Biochemist: Which surface of the target does the binder cover?

Structural biologist: The target is the HicA toxin from Acidobacteriaceae. The binder, a nanobody, covers the end of a helix, the loop and strand that follow, and neighbouring loops. All structures and binding effects here are computed, and none has been checked by experiment.

Biochemist: These are the sequences, each numbered consecutively rather than by an antibody scheme.

Target: MKVPRSVNGIDFANHLIRRWHFVELRQTGSHIIVRTETPSRRTLSIPAHKPLRSGTFQDLLDDVAHHKGLSREDVLRDL

Starting nanobody: EVQLVESGGGLVQAGGSLRLSCAASGFTISDVGMTWYRQAPGKEREWVAAIFPIGVTHYADSVKGRFTISRDNSKNTVYLQMNSLKPEDTAVYYCNVPLVDSDGRYGNYWGQGTQVTVSS

Computed backbone of the complex, before any changes:
């Protein structure tokens, strides 16, 4: 699946919180820090850019997909 | 207002089964990920089982093959079927949901918990 639309950092963080069992730890400067315990503990730092740079978004997406055992498509569902 | 109400706990002999329920209100469970946690006396709260909106489930290693998380969207309720229970499963069980409201405010919601006691 391709995702050509722009994605804001805050919107991606909120999506992870709502759909993929991330909790928000804090926002430090221009980043939102989220953490998941499932299937193991992992912390992400998501830039609050509007929008995220494409490379940064792809890296974060791949990180989540790999950690959760999901496809990129699954992670993005309803974003 | 977001509320989570756990039920179904009790005393059971080792090898027995229990089914826990978490009735949710104030949000739709099919839109979000939900997790069961447990906390034994003197120990930190630990995750047990999680269910995501698309139905993907994860389990802690200590419960794999024995516990099953599921949901009934029509009742807005998440379940934890616990089989082959061990004394080590004795704990207060909580359901949990992190949410972001329409104003962008984060909240991490817990129920009051339900006690599970497994006797040898």

Each variant builds on the running best. What about Ala50→Val, in CDR2, where alanine rests against target His21 and Thr38?

Structural biologist: It comes out behind in the prediction, with no reliable binding arrangement. Valine may be too bulky in these particular surroundings.

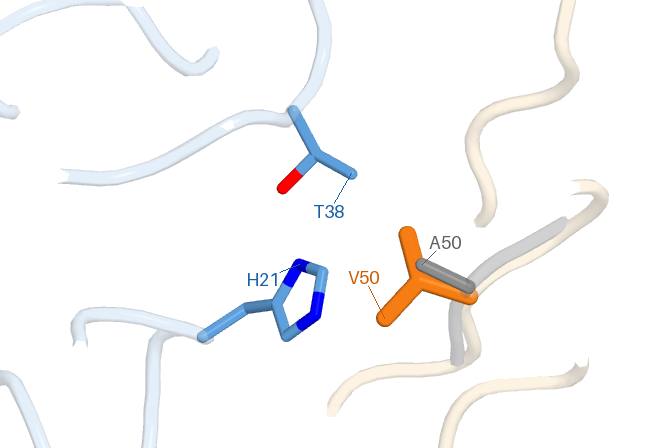
Ala50→Val beside His21 and Thr38, with the old side chain gray, the new one orange and target residues blue. Only one of the repeated predictions is pictured each time, with dashes for its possible hydrogen bonds; the text goes by what most predictions agree on, which may be fewer bonds.

Biochemist: And Ser30→Tyr? This CDR1 serine only grazes target Arg19.

Structural biologist: The prediction puts it about level, so the starting design stays. Tyrosine finds no lasting partner, although binder Asp31 gains a salt bridge to target Arg19.

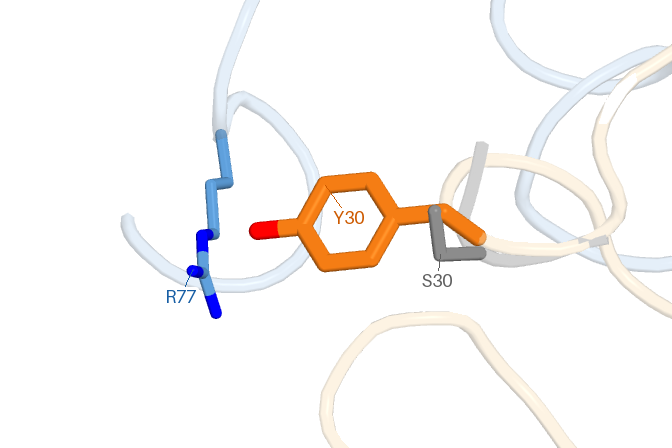
Ser30→Tyr, shown with target Arg77.

Biochemist: Take Gly33→Ala with Asp101→Leu. The CDR1 glycine forms a backbone hydrogen bond with target Arg18, which the CDR3 aspartate just brushes.

Structural biologist: The pair comes out ahead in the prediction and becomes the running best. Alanine keeps that bond and adds contact with target Arg19 and His21, while leucine has no consistent partner. The new methyl may fill a small gap, but neither change is tested alone.

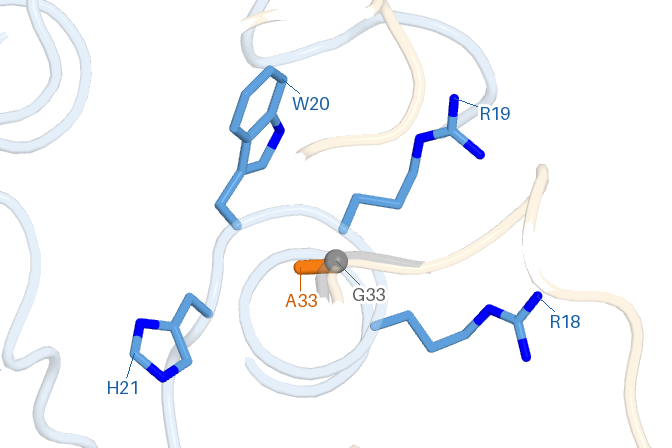
Gly33→Ala among target Arg18, Arg19, Trp20 and His21.

Biochemist: What happens with Phe52→Thr? The CDR2 ring lies against target Trp20 and His21.

Structural biologist: It falls far behind in the prediction, and its placement becomes uncertain. Threonine probably cannot replace the broad aromatic surface.

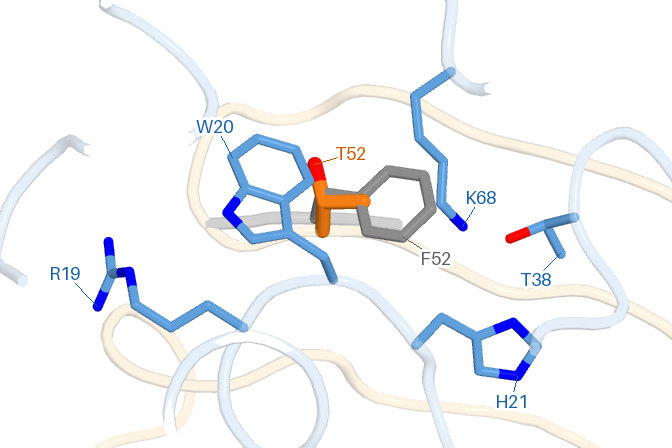
Phe52→Thr near target Trp20, His21, Thr38 and Lys68.

Biochemist: Consider Tyr106→Phe, in CDR3. Tyrosine contacts target Ile17, Val23 and Glu24, and hydrogen-bonds to the Glu24 backbone.

Structural biologist: This comes out behind, with no dependable modelled complex. Only the hydroxyl is removed, suggesting that a hydrogen-bonding tip matters here.

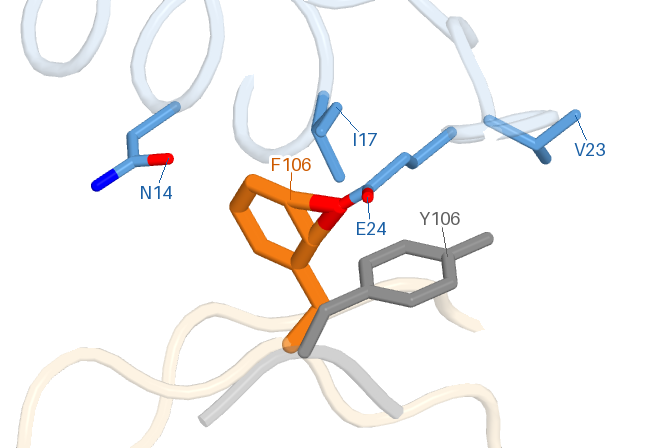
Tyr106→Phe beside target Asn14, Ile17, Val23 and Glu24.

Biochemist: And Tyr106→Asn with Asn108→Gly? That replaces the same tyrosine, plus a CDR3 asparagine that skims target Val23.

Structural biologist: The prediction leaves it far behind, without a clear docking position. Asparagine may be too short to do the tyrosine's job, and glycine may loosen the loop; their effects cannot be separated.

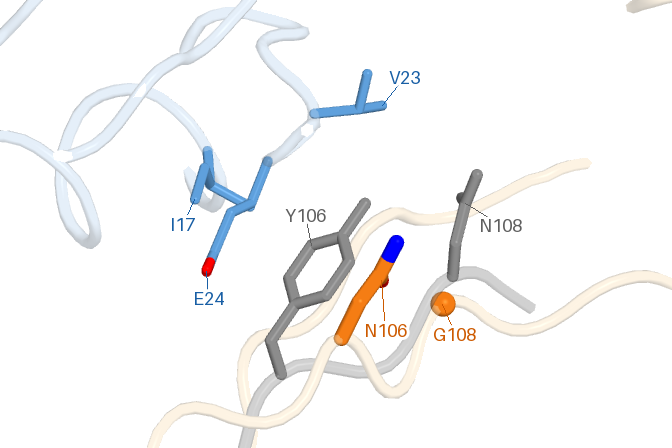
Tyr106→Asn and Asn108→Gly with target Ile17, Val23 and Glu24.

Biochemist: How about His58→Gln, in CDR2, where histidine leans on target Lys68?

Structural biologist: It comes out far ahead in the prediction and is the new running best. Glutamine touches target Pro39 and hydrogen-bonds to the Lys68 backbone, which its flexible amide may reach more comfortably. Contacts around target His21 also shift: binder Asn96 gains a hydrogen bond as binder Tyr37 loses one, and binder Pro98 comes into contact as Phe52 drops out.

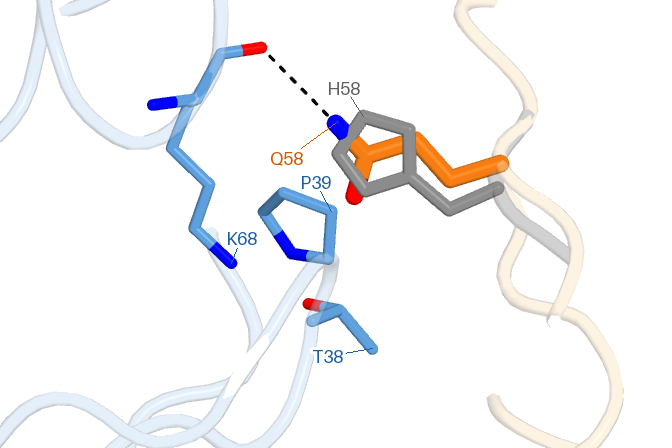
His58→Gln beside target Thr38, Pro39 and Lys68.

Biochemist: What of Phe52→Glu? The ring now rests on target Trp20.

Structural biologist: It lands far behind in the prediction, with no trustworthy placement. Despite nearby positive charges, a carboxylate seems a poor substitute for a ring against tryptophan.

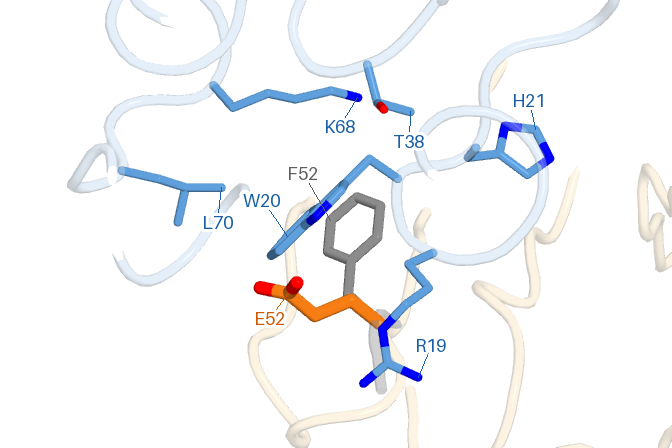
Phe52→Glu laid onto the earlier design's pose, near target Trp20, His21 and Lys68.

Biochemist: Take Ile54→Gly with Gln58→Tyr. The CDR2 isoleucine contacts target Trp20, Asp74 and Arg77, and the glutamine meets target Pro39 and the Lys68 backbone.

Structural biologist: Together they come out far behind, and the model cannot place the binder with confidence. Glycine removes a hydrophobic side chain and tyrosine may not fit where the amide did, so either could be responsible.

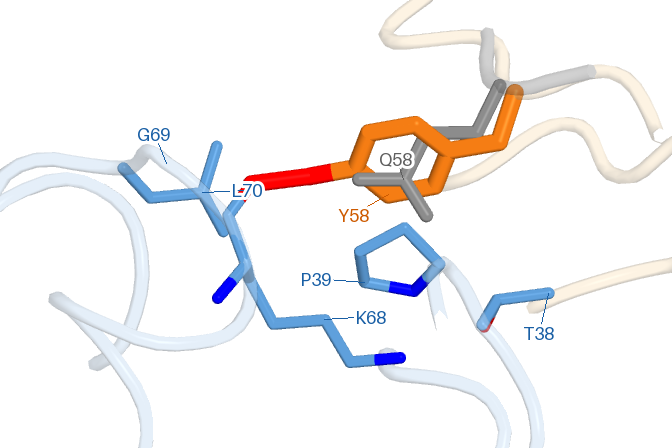
Gln58→Tyr near target Thr38, Pro39, Lys68 and Leu70.

Biochemist: And Ala50→Gln with Val100→Tyr? Alanine now only brushes target Thr38, while the CDR3 valine sits against target Asn14, Ile17 and Arg18.

Structural biologist: The prediction puts this far behind. Glutamine hydrogen-bonds to target Thr38 and tyrosine to target Glu24, but position 100 loses target Arg18, and binder Gln58 loses target Pro39. The larger side chains may disturb the fit more than their new bonds repay.

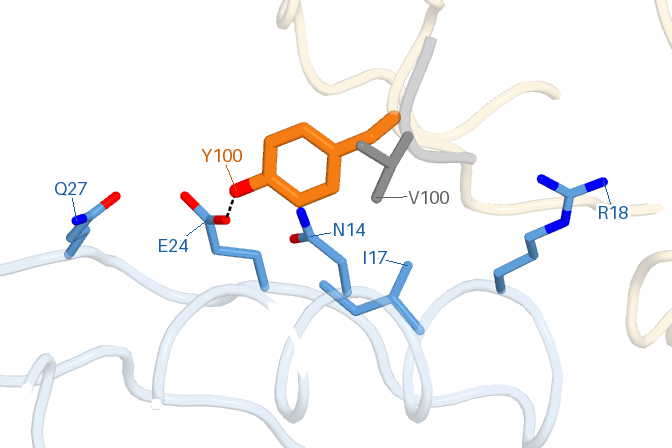
Val100→Tyr among target Asn14, Ile17, Arg18, Glu24 and Gln27.

Biochemist: What about Phe52→Tyr with Leu101→Asp? The phenylalanine touches target Trp20, and the leucine has no regular partner.

Structural biologist: This pair moves ahead in the prediction and is carried forward. Tyrosine keeps the Trp20 contact and adds hydrogen bonds to target Thr38 and Lys68; the restored aspartate grazes target Arg18. A ring with a polar tip plausibly suits this spot, though the pairing prevents crediting it alone.

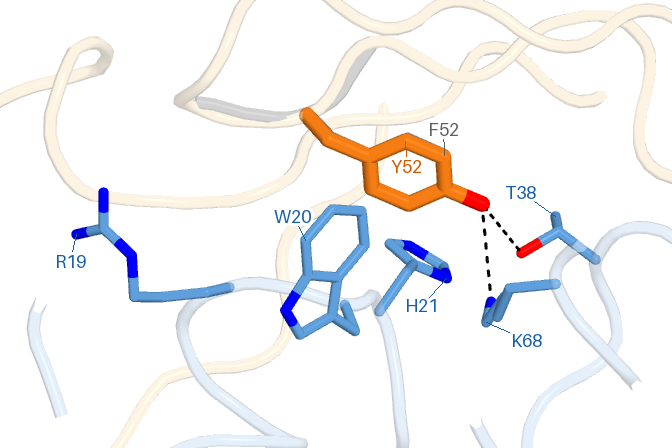
Phe52→Tyr with target Trp20, His21, Thr38 and Lys68.

Biochemist: And Ala50→Val on this background, where alanine has only a slight contact with target Thr38?

Structural biologist: This time it comes out ahead in the prediction, becoming the running best. Valine nestles against target His21 and Thr38, and binder Tyr52 gains packing with target Lys68. The intervening changes at binder positions 33, 52 and 58 may have altered the fit enough to welcome it.

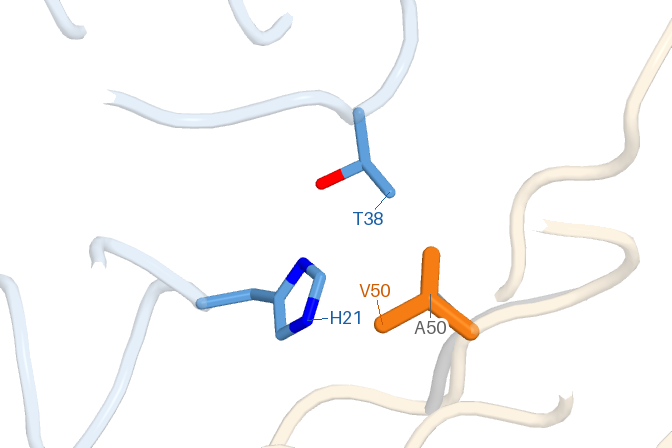
Ala50→Val beside target His21 and Thr38.

Biochemist: What does Tyr106→Asp do? Tyrosine lies along target Ile17, Val23 and Glu24, bonded to the Glu24 backbone.

Structural biologist: It drops far behind in the prediction. Aspartate holds no stable contact, and binder Val100 loses its backbone hydrogen bond to target Arg18. A short acid probably lacks the reach and may be repelled by Glu24.

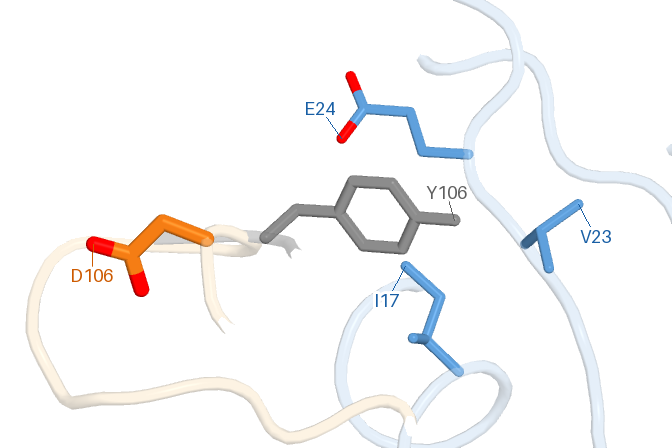
Tyr106→Asp near target Ile17, Val23 and Glu24.

Biochemist: Consider Val32→Gln with Asp101→Trp. The CDR1 valine presses against target Arg18, which the aspartate only skims.

Structural biologist: That comes out behind in the prediction. Both new residues merely brush Arg18. Losing valine's packing against the arginine is a plausible cost, but tryptophan could contribute too.

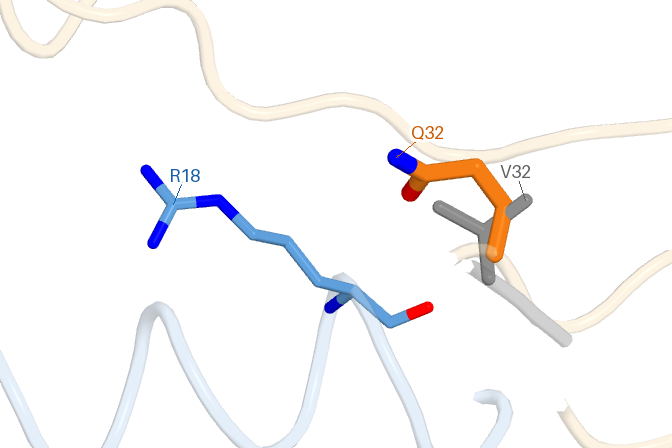
Val32→Gln beside target Arg18.

Biochemist: And Asp101→Glu, lengthening that same aspartate at the edge of target Arg18?

Structural biologist: It is about even in the prediction, so aspartate stays. Glutamate finds no consistent partner, suggesting that this position is peripheral.

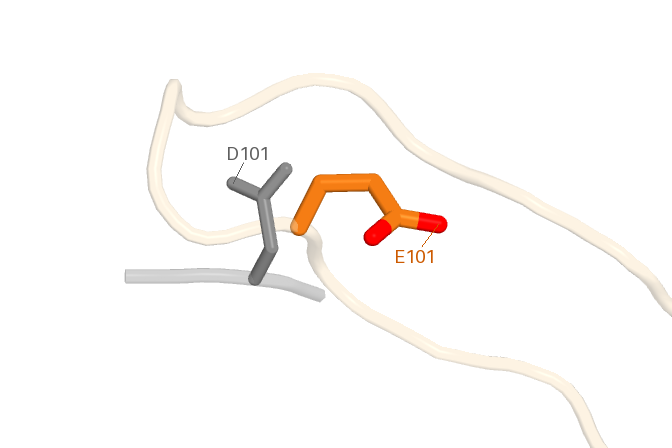
Asp101→Glu, with no target residue close enough to be drawn.

Biochemist: How does Tyr106→Arg fare, replacing the ring that contacts target Ile17, Val23 and Glu24?

Structural biologist: It draws roughly level in the prediction, and tyrosine is retained. Arginine forms a salt bridge with target Glu24, hydrogen-bonds to target Asn14 and Gln27, and lies against target Ile17 and Ile32. Like tyrosine, it offers length and a hydrogen-bond donor, which may explain why it is tolerated.

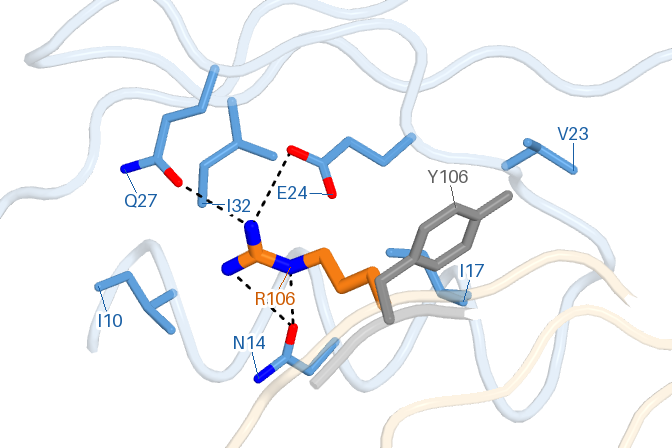
Tyr106→Arg among target Asn14, Ile17, Glu24, Gln27 and Ile32.

Biochemist: And Asn96→Ile? This CDR3 asparagine hydrogen-bonds to target His21.

Structural biologist: It comes out far behind in the prediction. Isoleucine makes no lasting contact, and binder Thr35 and Pro98 also lose their interactions with His21. The amide probably helps organize a polar site around that histidine.

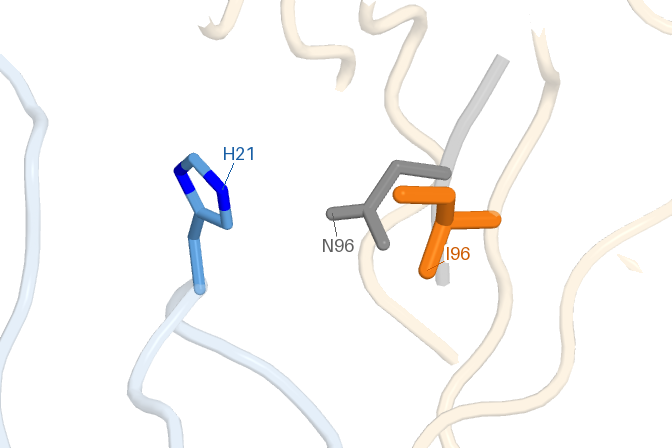
Asn96→Ile beside target His21.

Biochemist: Which design is best overall?

Structural biologist: The one carrying Gly33→Ala, Ala50→Val, Phe52→Tyr and His58→Gln, with Asp101 restored. It comes out far ahead of the start in the prediction, with a confidently modelled interface.

Its sequence is: EVQLVESGGGLVQAGGSLRLSCAASGFTISDVAMTWYRQAPGKEREWVAVIYPIGVTQYADSVKGRFTISRDNSKNTVYLQMNSLKPEDTAVYYCNVPLVDSDGRYGNYWGQGTQVTVSS

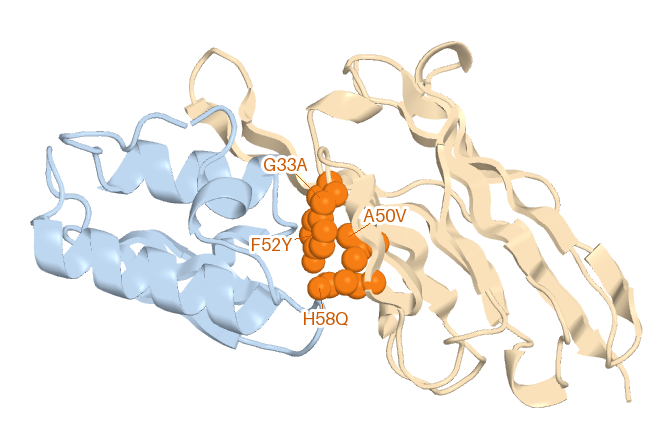
The final complex, with the target pale blue, the binder pale orange and side chains that differ from the start as orange spheres.

Biochemist: So what does this target want from a binder?

Structural biologist: The predictions favor enclosing target His21 with hydrogen-bonding partners, binder Thr35 and Asn96, and close nonpolar contacts from binder Ala33, Tyr37, Pro98 and, when its surroundings allow, Val50. Target Trp20 suits an aromatic ring at binder position 52, with Ile54 alongside; tyrosine there also reaches target Thr38 and Lys68. Binder Gln58 and Trp47 cover the loop around target Pro39.

Along the helix, the best design keeps compact valines at binder positions 32 and 100 against target Arg18. Binder position 106 favors a long side chain with a donor near target Glu24, either tyrosine or arginine. The predictions argue against losing the ring at 52, a short or purely nonpolar residue at 106, isoleucine at 96, and enlarging 50 and 100 together. The changes tried alone at binder positions 30 and 101 make little predicted difference.